User: The target is a PepSY domain-containing protein.

Target sequence: MSEIDMTAADRFMKKISDYYNDLGYPVVWEDVGSERQLEIQFKSESGYFVTATLLAEGNDVVIKDEWGRAQKIKATKGNLEMIKSWSEER

Starting antibody Fv: VH: EVQLVESGGGLVQPGGSLRLSCAASGFTFSDYAMHWVRQAPGKGLEWVASIRPGDGITSYADSVKGRFTISADTSKNTAYLQMNSLRAEDTAVYYCARRDYSDSSPYEVIVGLAYWGQGTLVTVSS VL: DIQMTQSPSSLSASVGDRVTITCRASQSISNQLAWYQQKPGKAPKLLIYSANKLQSGVPSRFSGSRSGTDFTLTISSLQPEDFATYYCQQASFMQFTFGQGTKVEIK

Computed backbone of the complex, before any changes:
Amino acid sequence: MSEIDMTAADRFMKKISDYYNDLGYPVVWEDVGSERQLEIQFKSESGYFVTATLLAEGNDVVIKDEWGRAQKIKATKGNLEMIKSWSEER
Amino acid sequence: EVQLVESGGGLVQPGGSLRLSCAASGFTFSDYAMHWVRQAPGKGLEWVASIRPGDGITSYADSVKGRFTISADTSKNTAYLQMNSLRAEDTAVYYCARRDYSDSSPYEVIVGLAYWGQGTLVTVSS
Amino acid sequence: DIQMTQSPSSLSASVGDRVTITCRASQSISNQLAWYQQKPGKAPKLLIYSANKLQSGVPSRFSGSRSGTDFTLTISSLQPEDFATYYCQQASFMQFTFGQGTKVEIK
Repeated sequence: MSEIDMTAADRFMKKISDYYNDLGYPVVWEDVGSERQLEIQFKSESGYFVTATLLAEGNDVVIKDEWGRAQKIKATKGNLEMIKSWSEER
Repeated sequence: EVQLVESGGGLVQPGGSLRLSCAASGFTFSDYAMHWVRQAPGKGLEWVASIRPGDGITSYADSVKGRFTISADTSKNTAYLQMNSLRAEDTAVYYCARRDYSDSSPYEVIVGLAYWGQGTLVTVSS
Repeated sequence: DIQMTQSPSSLSASVGDRVTITCRASQSISNQLAWYQQKPGKAPKLLIYSANKLQSGVPSRFSGSRSGTDFTLTISSLQPEDFATYYCQQASFMQFTFGQGTKVEIK
């Protein structure tokens, strides 16, 4: 895979990874089967770390909650800002 | 080549104010956090404040909250530390720093401040 | 807030010795830790990033490891140029706390 041949979804996920890395949220890239998933750890009020998982699906991004429920969104600036806003809620 | 250059240090009396600048070059300024770290004479390193210039998101150490303000001017690729109500314990060399990153590798997570300026000395003394 | 306890505060060792410096975090910080070397009058120099990865240009005698919340910097064979103060730094949850430092001196 060429390091410069990123899809729109790949660039979107890299921006999220860099954002949370800069803010000091633990960020991990995991290989699950043939898919590369971005995991972000958040701190809850109970002290338990809540994981948000993202993965690219074509030019779309799939978000999985801690229960494995999935939501597909487009790689838009509005959705980027929405995901960035999770740092304000957690 | 990434370069960070601090300026604005000097001698100031307690209760006074001073603004430090960190001029940055060689990278995309708005996309990544900038940090201020200080070191009092003979003492260890102390993180002071951070900003993501493009987002405007800031964070401060408890020791400076309410007295120091970090800001950035993306048109000048420069971060600032406005220091008000200065105290003797604020005497230190002030560094700006940032982490490394790769524009060519989407799967890299880098935790650590790879780039540092030369430091600028602030002395708070009557 | 996350507390970082670095030990020892100072040590004396001979050239060729194996040197070990430890930082302990008060809670889990994953791999969100870095190690720095600082010589008098100079800015800190990054040695180890992301807990255990060697920064470019740093000699391979330096290594980092993690066991839970305990982090270790090891110098496998101390050299004359390794006299310096060493710091750990955690970078979790909008806090970027340094350990107190470890001064390494030659006997």

Expert: The structures here are computed, so every effect on binding is a prediction, not a measurement.

User: Numbering sequentially along each chain, the first step is VH A33N + VL A91N. What happens?

Expert: VH A33 rests against target D22 and hydrogen-bonds to it through the backbone, while VL A91 grazes target G24. The pair is strongly disfavored by the calculation. No reliable binding pose emerges, perhaps because one or both sites lack room for asparagine. The starting design remains the template.

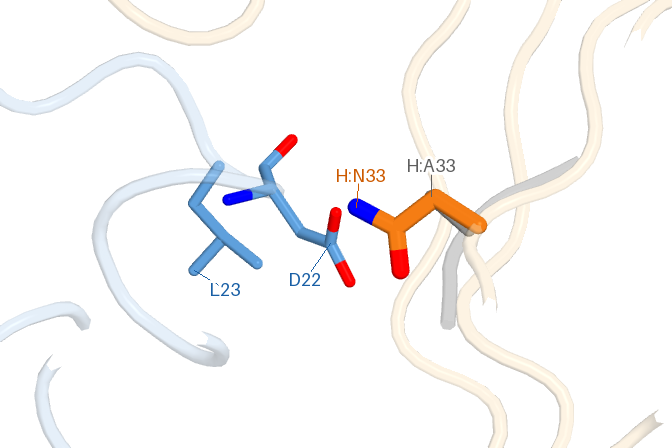
VH A33N is shown near target D22 and L23, with the old side chain gray, the new one orange and target residues blue. Each close-up shows one of several predicted models, with close polar atoms joined by dashes; the description keeps to bonds found in a majority of the models.

User: What about VL S30Y + VL M94K?

Expert: VL S30 touches target P26, and VL M94 lies against target L23, sharing a backbone hydrogen bond. This variant comes out ahead in the prediction and becomes the template. The tyrosine covers target P26, V28 and F49. The lysine keeps the L23 contacts, adds target Y25 and bonds to the backbone of target S87. Either gain could explain the result.

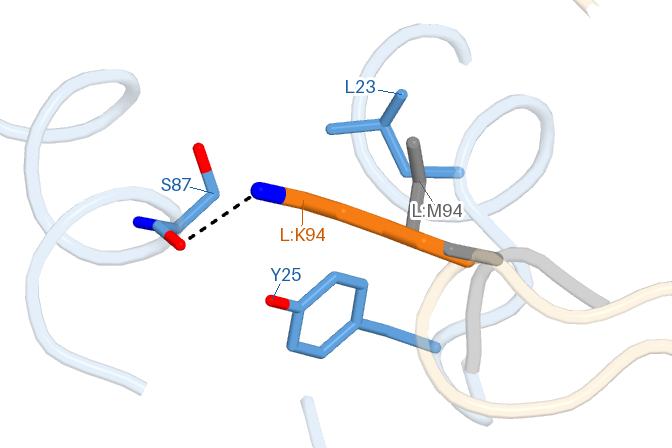
VL M94K is shown with target L23, Y25 and S87.

User: How does VH I57R + VH E108S fare?

Expert: VH I57 sits against target Y19 and L23, whereas VH E108 has no lasting target contact. The variant scores far below the template. Its placement is too uncertain to show which mutation is responsible.

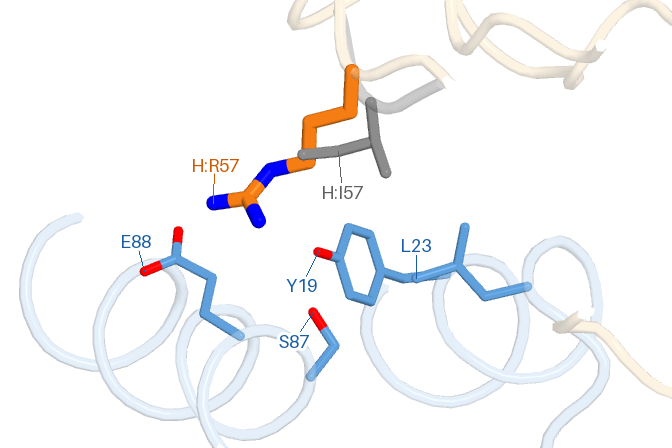
VH I57R appears beside target Y19, L23, S87 and E88.

User: And VL K94R + VL F96I?

Expert: VL K94 contacts target L23, Y25 and S87, and VL F96 leans on target L23 and G24. Together the mutations are expected to hurt. Arginine still bonds to L23 and S87 but leaves Y25, and isoleucine makes no steady contact. The lost packing is a likely cause.

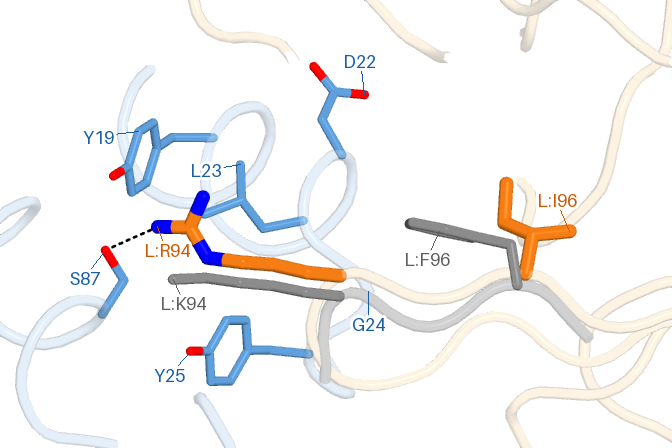
VL K94R + VL F96I is shown with target Y19, D22, L23, G24, Y25 and S87.

User: What does VH I57R + VH Y101S do?

Expert: VH I57 touches target Y19 and L23, and VH Y101 hydrogen-bonds to target K14. This is a better predicted binder, so both mutations carry forward. Arginine retains both neighbors, hydrogen-bonds to Y19 and forms a salt bridge with target E88, a plausible source of the gain. VH S101 has no steady contact, but VH S102 picks up K14. Since VH I57R is tolerated here, VH E108S becomes the likelier culprit in the earlier pairing.

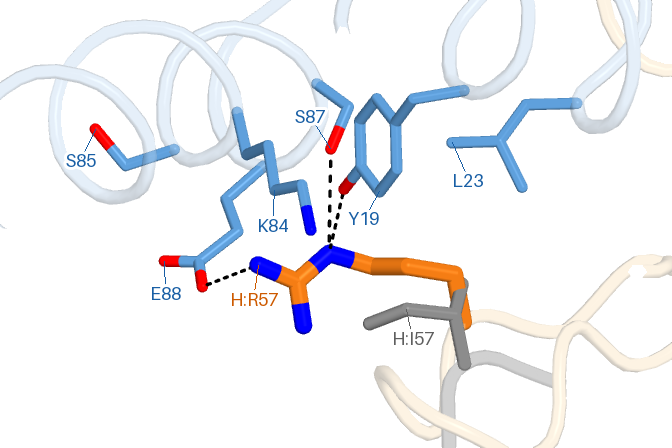
VH I57R is drawn among target Y19, L23, K84, S85, S87 and E88.

User: What comes of VL A91Q + VL F93Q?

Expert: VL A91 skims target G24. VL F93 shares a backbone hydrogen bond with G24 and nestles against target P26, K43 and F49. The variant comes out far behind in the prediction, without a dependable pose. Losing the aromatic ring or crowding VL position 91 could each be responsible.

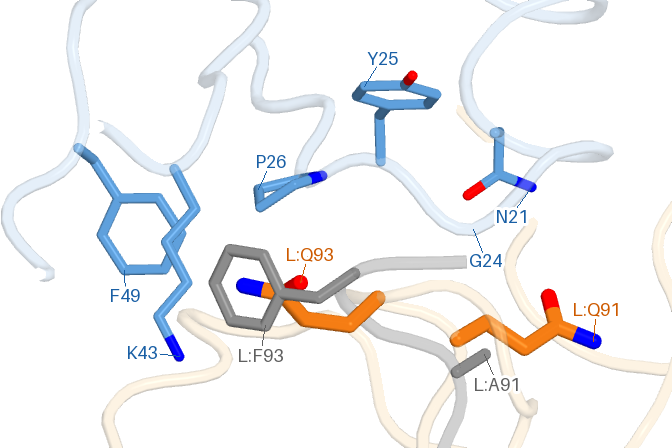
VL A91Q + VL F93Q appears with target N21, G24, Y25, P26, K43 and F49.

User: And VL F93I + VL K94V?

Expert: VL F93 has those same contacts, while VL K94 now touches target Y25 and bonds to the backbones of target G24 and R90. The calculation strongly disfavors this pair and cannot place the antibody confidently. Short, branched side chains may not replace a flat ring and a long polar arm.

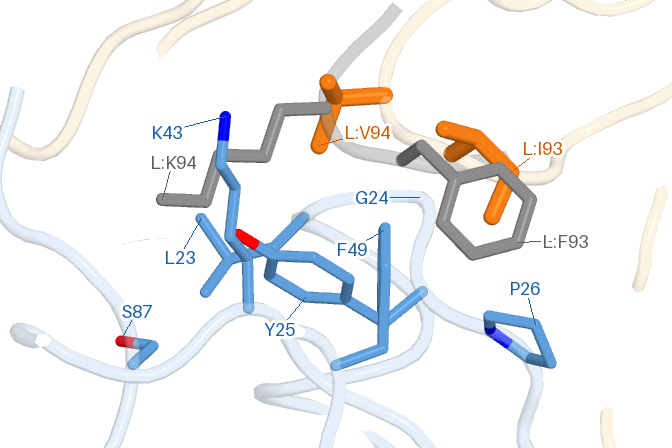
VL F93I + VL K94V is shown with target L23, G24, Y25, P26, K43, F49 and S87.

User: How about VL S28M + VL F93V?

Expert: VL S28 only brushes target F49, part of the patch under VL F93. The result is a much poorer predicted binder. Methionine finds no steady partner, and valine keeps the backbone bond to target G24 but loses target P26, K43 and F49. Although VL Y30 gains contact with target V28, that apparently cannot make up for the missing ring.

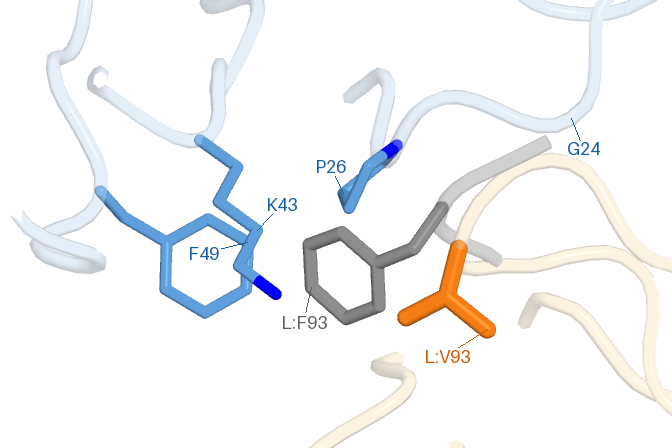
VL F93V is drawn beside target G24, P26, K43 and F49.

User: What happens with VH A33E + VL Y30E?

Expert: VH A33 abuts target D22, and VL Y30 lies on target P26 and Q41. This step scores far below the template and yields no trustworthy pose. Glutamate beside D22 may be repelled, and removing the tyrosine probably sacrifices packing.

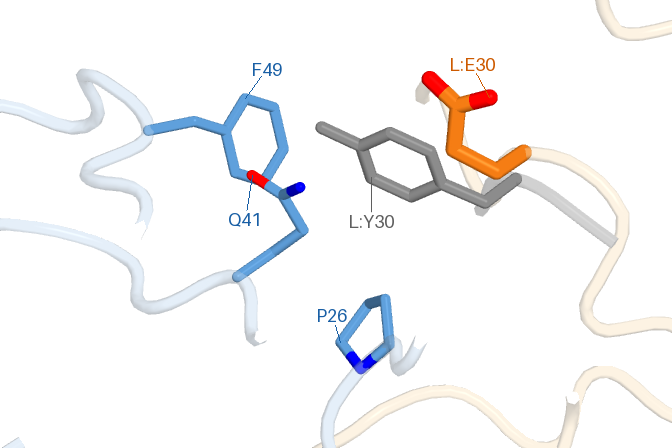
VL Y30E appears near target P26, Q41 and F49.

User: And VH R52Y + VL Q32R?

Expert: VH R52 touches target Y19, D22 and L23, forming a salt bridge with D22 but sitting near the positive target K84. VL Q32 touches target P26. The pair is favored by the calculation and becomes the template. Tyrosine keeps the packing, giving up both the salt bridge and the like-charge pairing. VL R32 hydrogen-bonds to target N21 and the backbones of N21 and Y25. Nearby, VH D55 loses its salt bridge to K84 and gains a hydrogen bond to Y19. Reduced repulsion, the new bonds or both may account for the gain.

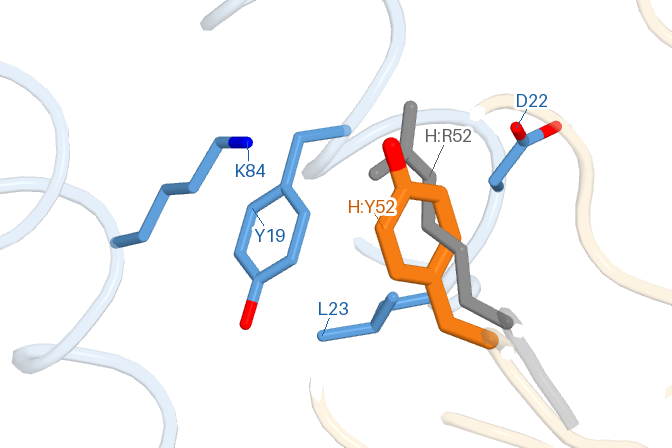
VH R52Y is shown with target Y19, D22, L23 and K84.

User: What is the effect of VH A33H + VL F96H?

Expert: VH A33 contacts target D22, including through a backbone hydrogen bond, and VL F96 rests on target G24. These mutations are expected to hurt considerably. VH H33 reaches target Y19, D22 and L23, but VH Y52 loses D22 and L23, and VL H96 hardly meets the target. The larger residue at VH position 33 may gain its contacts by displacing a neighbor.

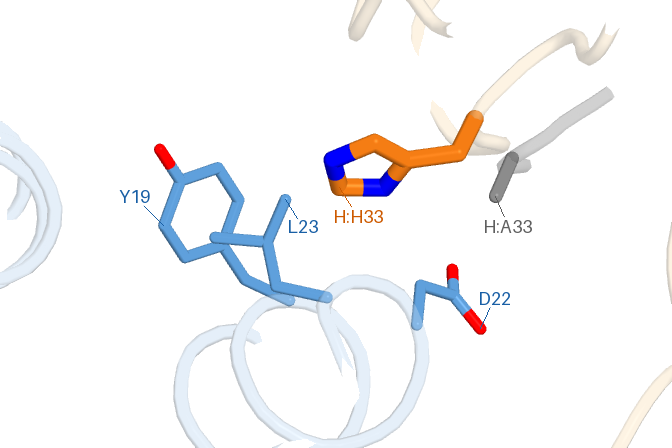
VH A33H is drawn with target Y19, D22 and L23.

User: How does VH R99K + VL K94R compare?

Expert: VH R99 forms salt bridges with target D18 and D22, and VL K94 hydrogen-bonds to target G24, Y25 and R90. The swap comes out behind in the prediction. VH K99 bridges only to D22, while VL R94 loses the hydrogen bonds to Y25 and R90. Both mutations preserve charge, so side-chain geometry seems to matter.

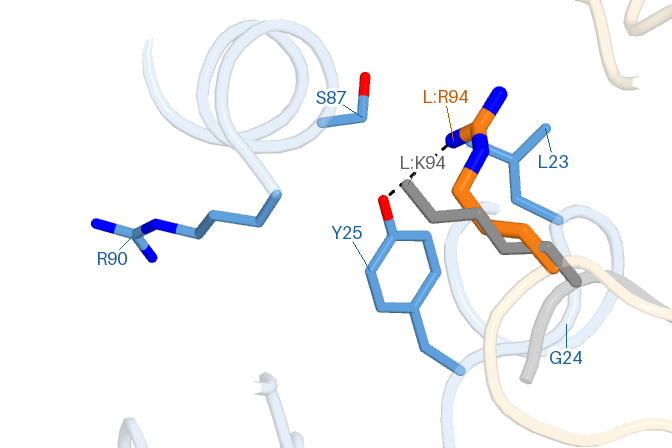
VL K94R appears with target L23, G24, Y25, S87 and R90.

User: What about VH Y52N + VH S104R?

Expert: VH Y52 spans target Y19, D22 and L23, while VH S104 grazes target M1. The variant is a poorer predicted binder. Asparagine reaches only Y19, and arginine still just brushes M1. The bond from VH A33 to D22 and the salt bridge from VH D103 to target K14 also disappear, probably adding to the cost of reduced packing.

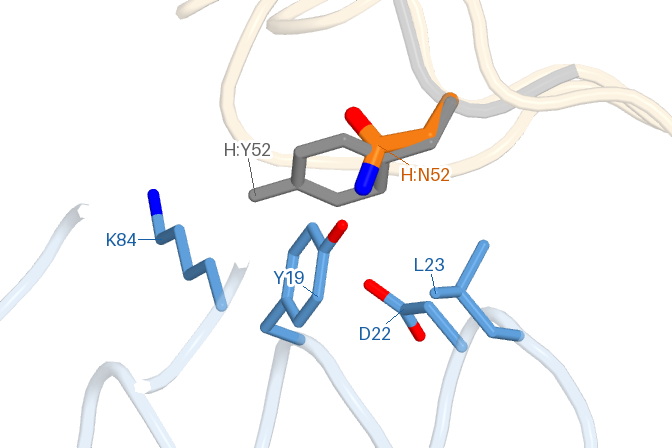
VH Y52N is shown beside target Y19, D22, L23 and K84.

User: And VH Y32K + VH I110S?

Expert: VH Y32 lightly touches target D22, and VH I110 bonds to target N21 through its backbone. This pair scores below the template. Both contacts survive, so they do not explain the result. The effect may be indirect, through loop shape, since VH S102 and VH D103 lose their bonds to target K14, and VH S102 also releases target D18.

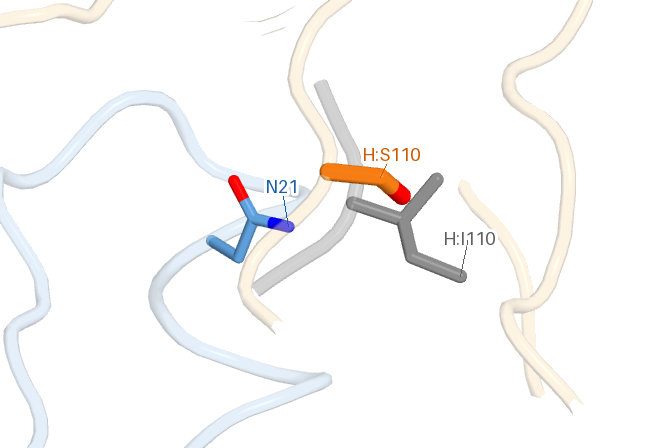
VH I110S is drawn next to target N21.

User: What does VH Y32H + VL S92Y give?

Expert: VH Y32 and VL S92 make only glancing contact with target D22 and G24, respectively. The combination is disfavored by the calculation. Histidine has no steady partner, while the new tyrosine reaches target P26 and V28. The pose shifts, and VH Y52 loses target D22 and L23 as VH A33 loses its bond to D22. Those losses likely outweigh the added contacts.

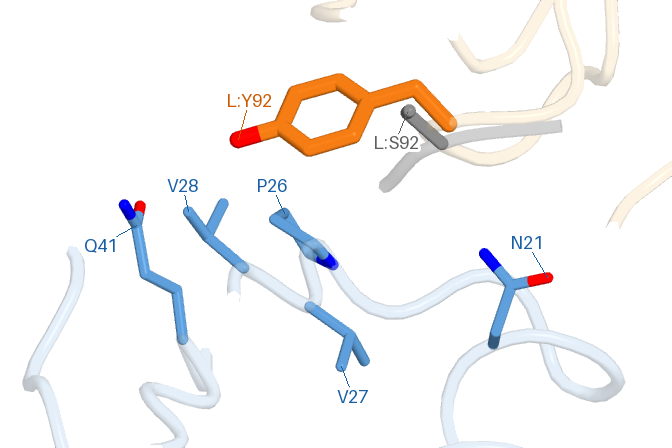
VL S92Y appears with target N21, P26, V27, V28 and Q41.

User: Which design stands highest overall?

Expert: The template carrying VH R52Y + VH I57R + VH Y101S + VL S30Y + VL Q32R + VL M94K is a far better predicted binder than the start, and its interface is modeled with confidence.

Final sequence: VH: EVQLVESGGGLVQPGGSLRLSCAASGFTFSDYAMHWVRQAPGKGLEWVASIYPGDGRTSYADSVKGRFTISADTSKNTAYLQMNSLRAEDTAVYYCARRDSSDSSPYEVIVGLAYWGQGTLVTVSS VL: DIQMTQSPSSLSASVGDRVTITCRASQSIYNRLAWYQQKPGKAPKLLIYSANKLQSGVPSRFSGSRSGTDFTLTISSLQPEDFATYYCQQASFKQFTFGQGTKVEIK

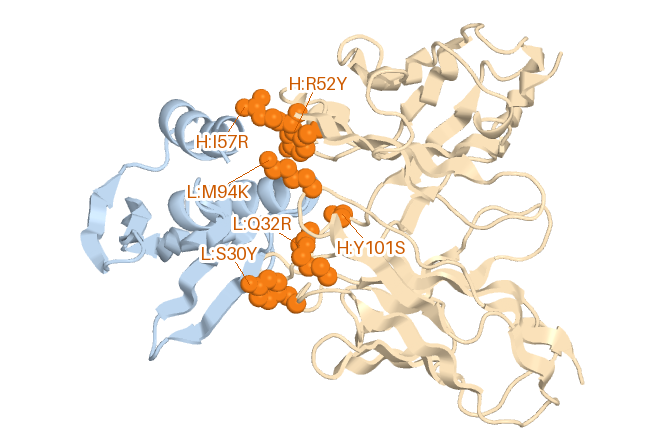
The whole final complex shows the target in pale blue, the binder in pale orange and side chains that differ from the start as orange spheres.

User: What does this target want from a binder?

Expert: The predictions favor a grip centered on target D18 through P26, though paired mutations leave individual contributions inferred. They favor arginines facing the acidic residues, with VH R99 spanning target D18 and D22 and VH R57 reaching target E88. Long hydrogen-bond donors suit the exposed backbone, with VL R32 at target N21 and Y25, and VL K94 at target R90.

Aromatic rings supply much of the packing: VH Y52 over target Y19 and L23, VL Y30 on target P26, VL F93 against target F49 and VL F96 on target G24.

The calculations argue against enlarging VH A33 or VL A91, removing the ring of VL F93, or treating lysine and arginine as interchangeable. They also suggest keeping VH E108 and VH I110, which may support their loop, and avoiding bulk that gains new contacts at the expense of those around target D22 and L23.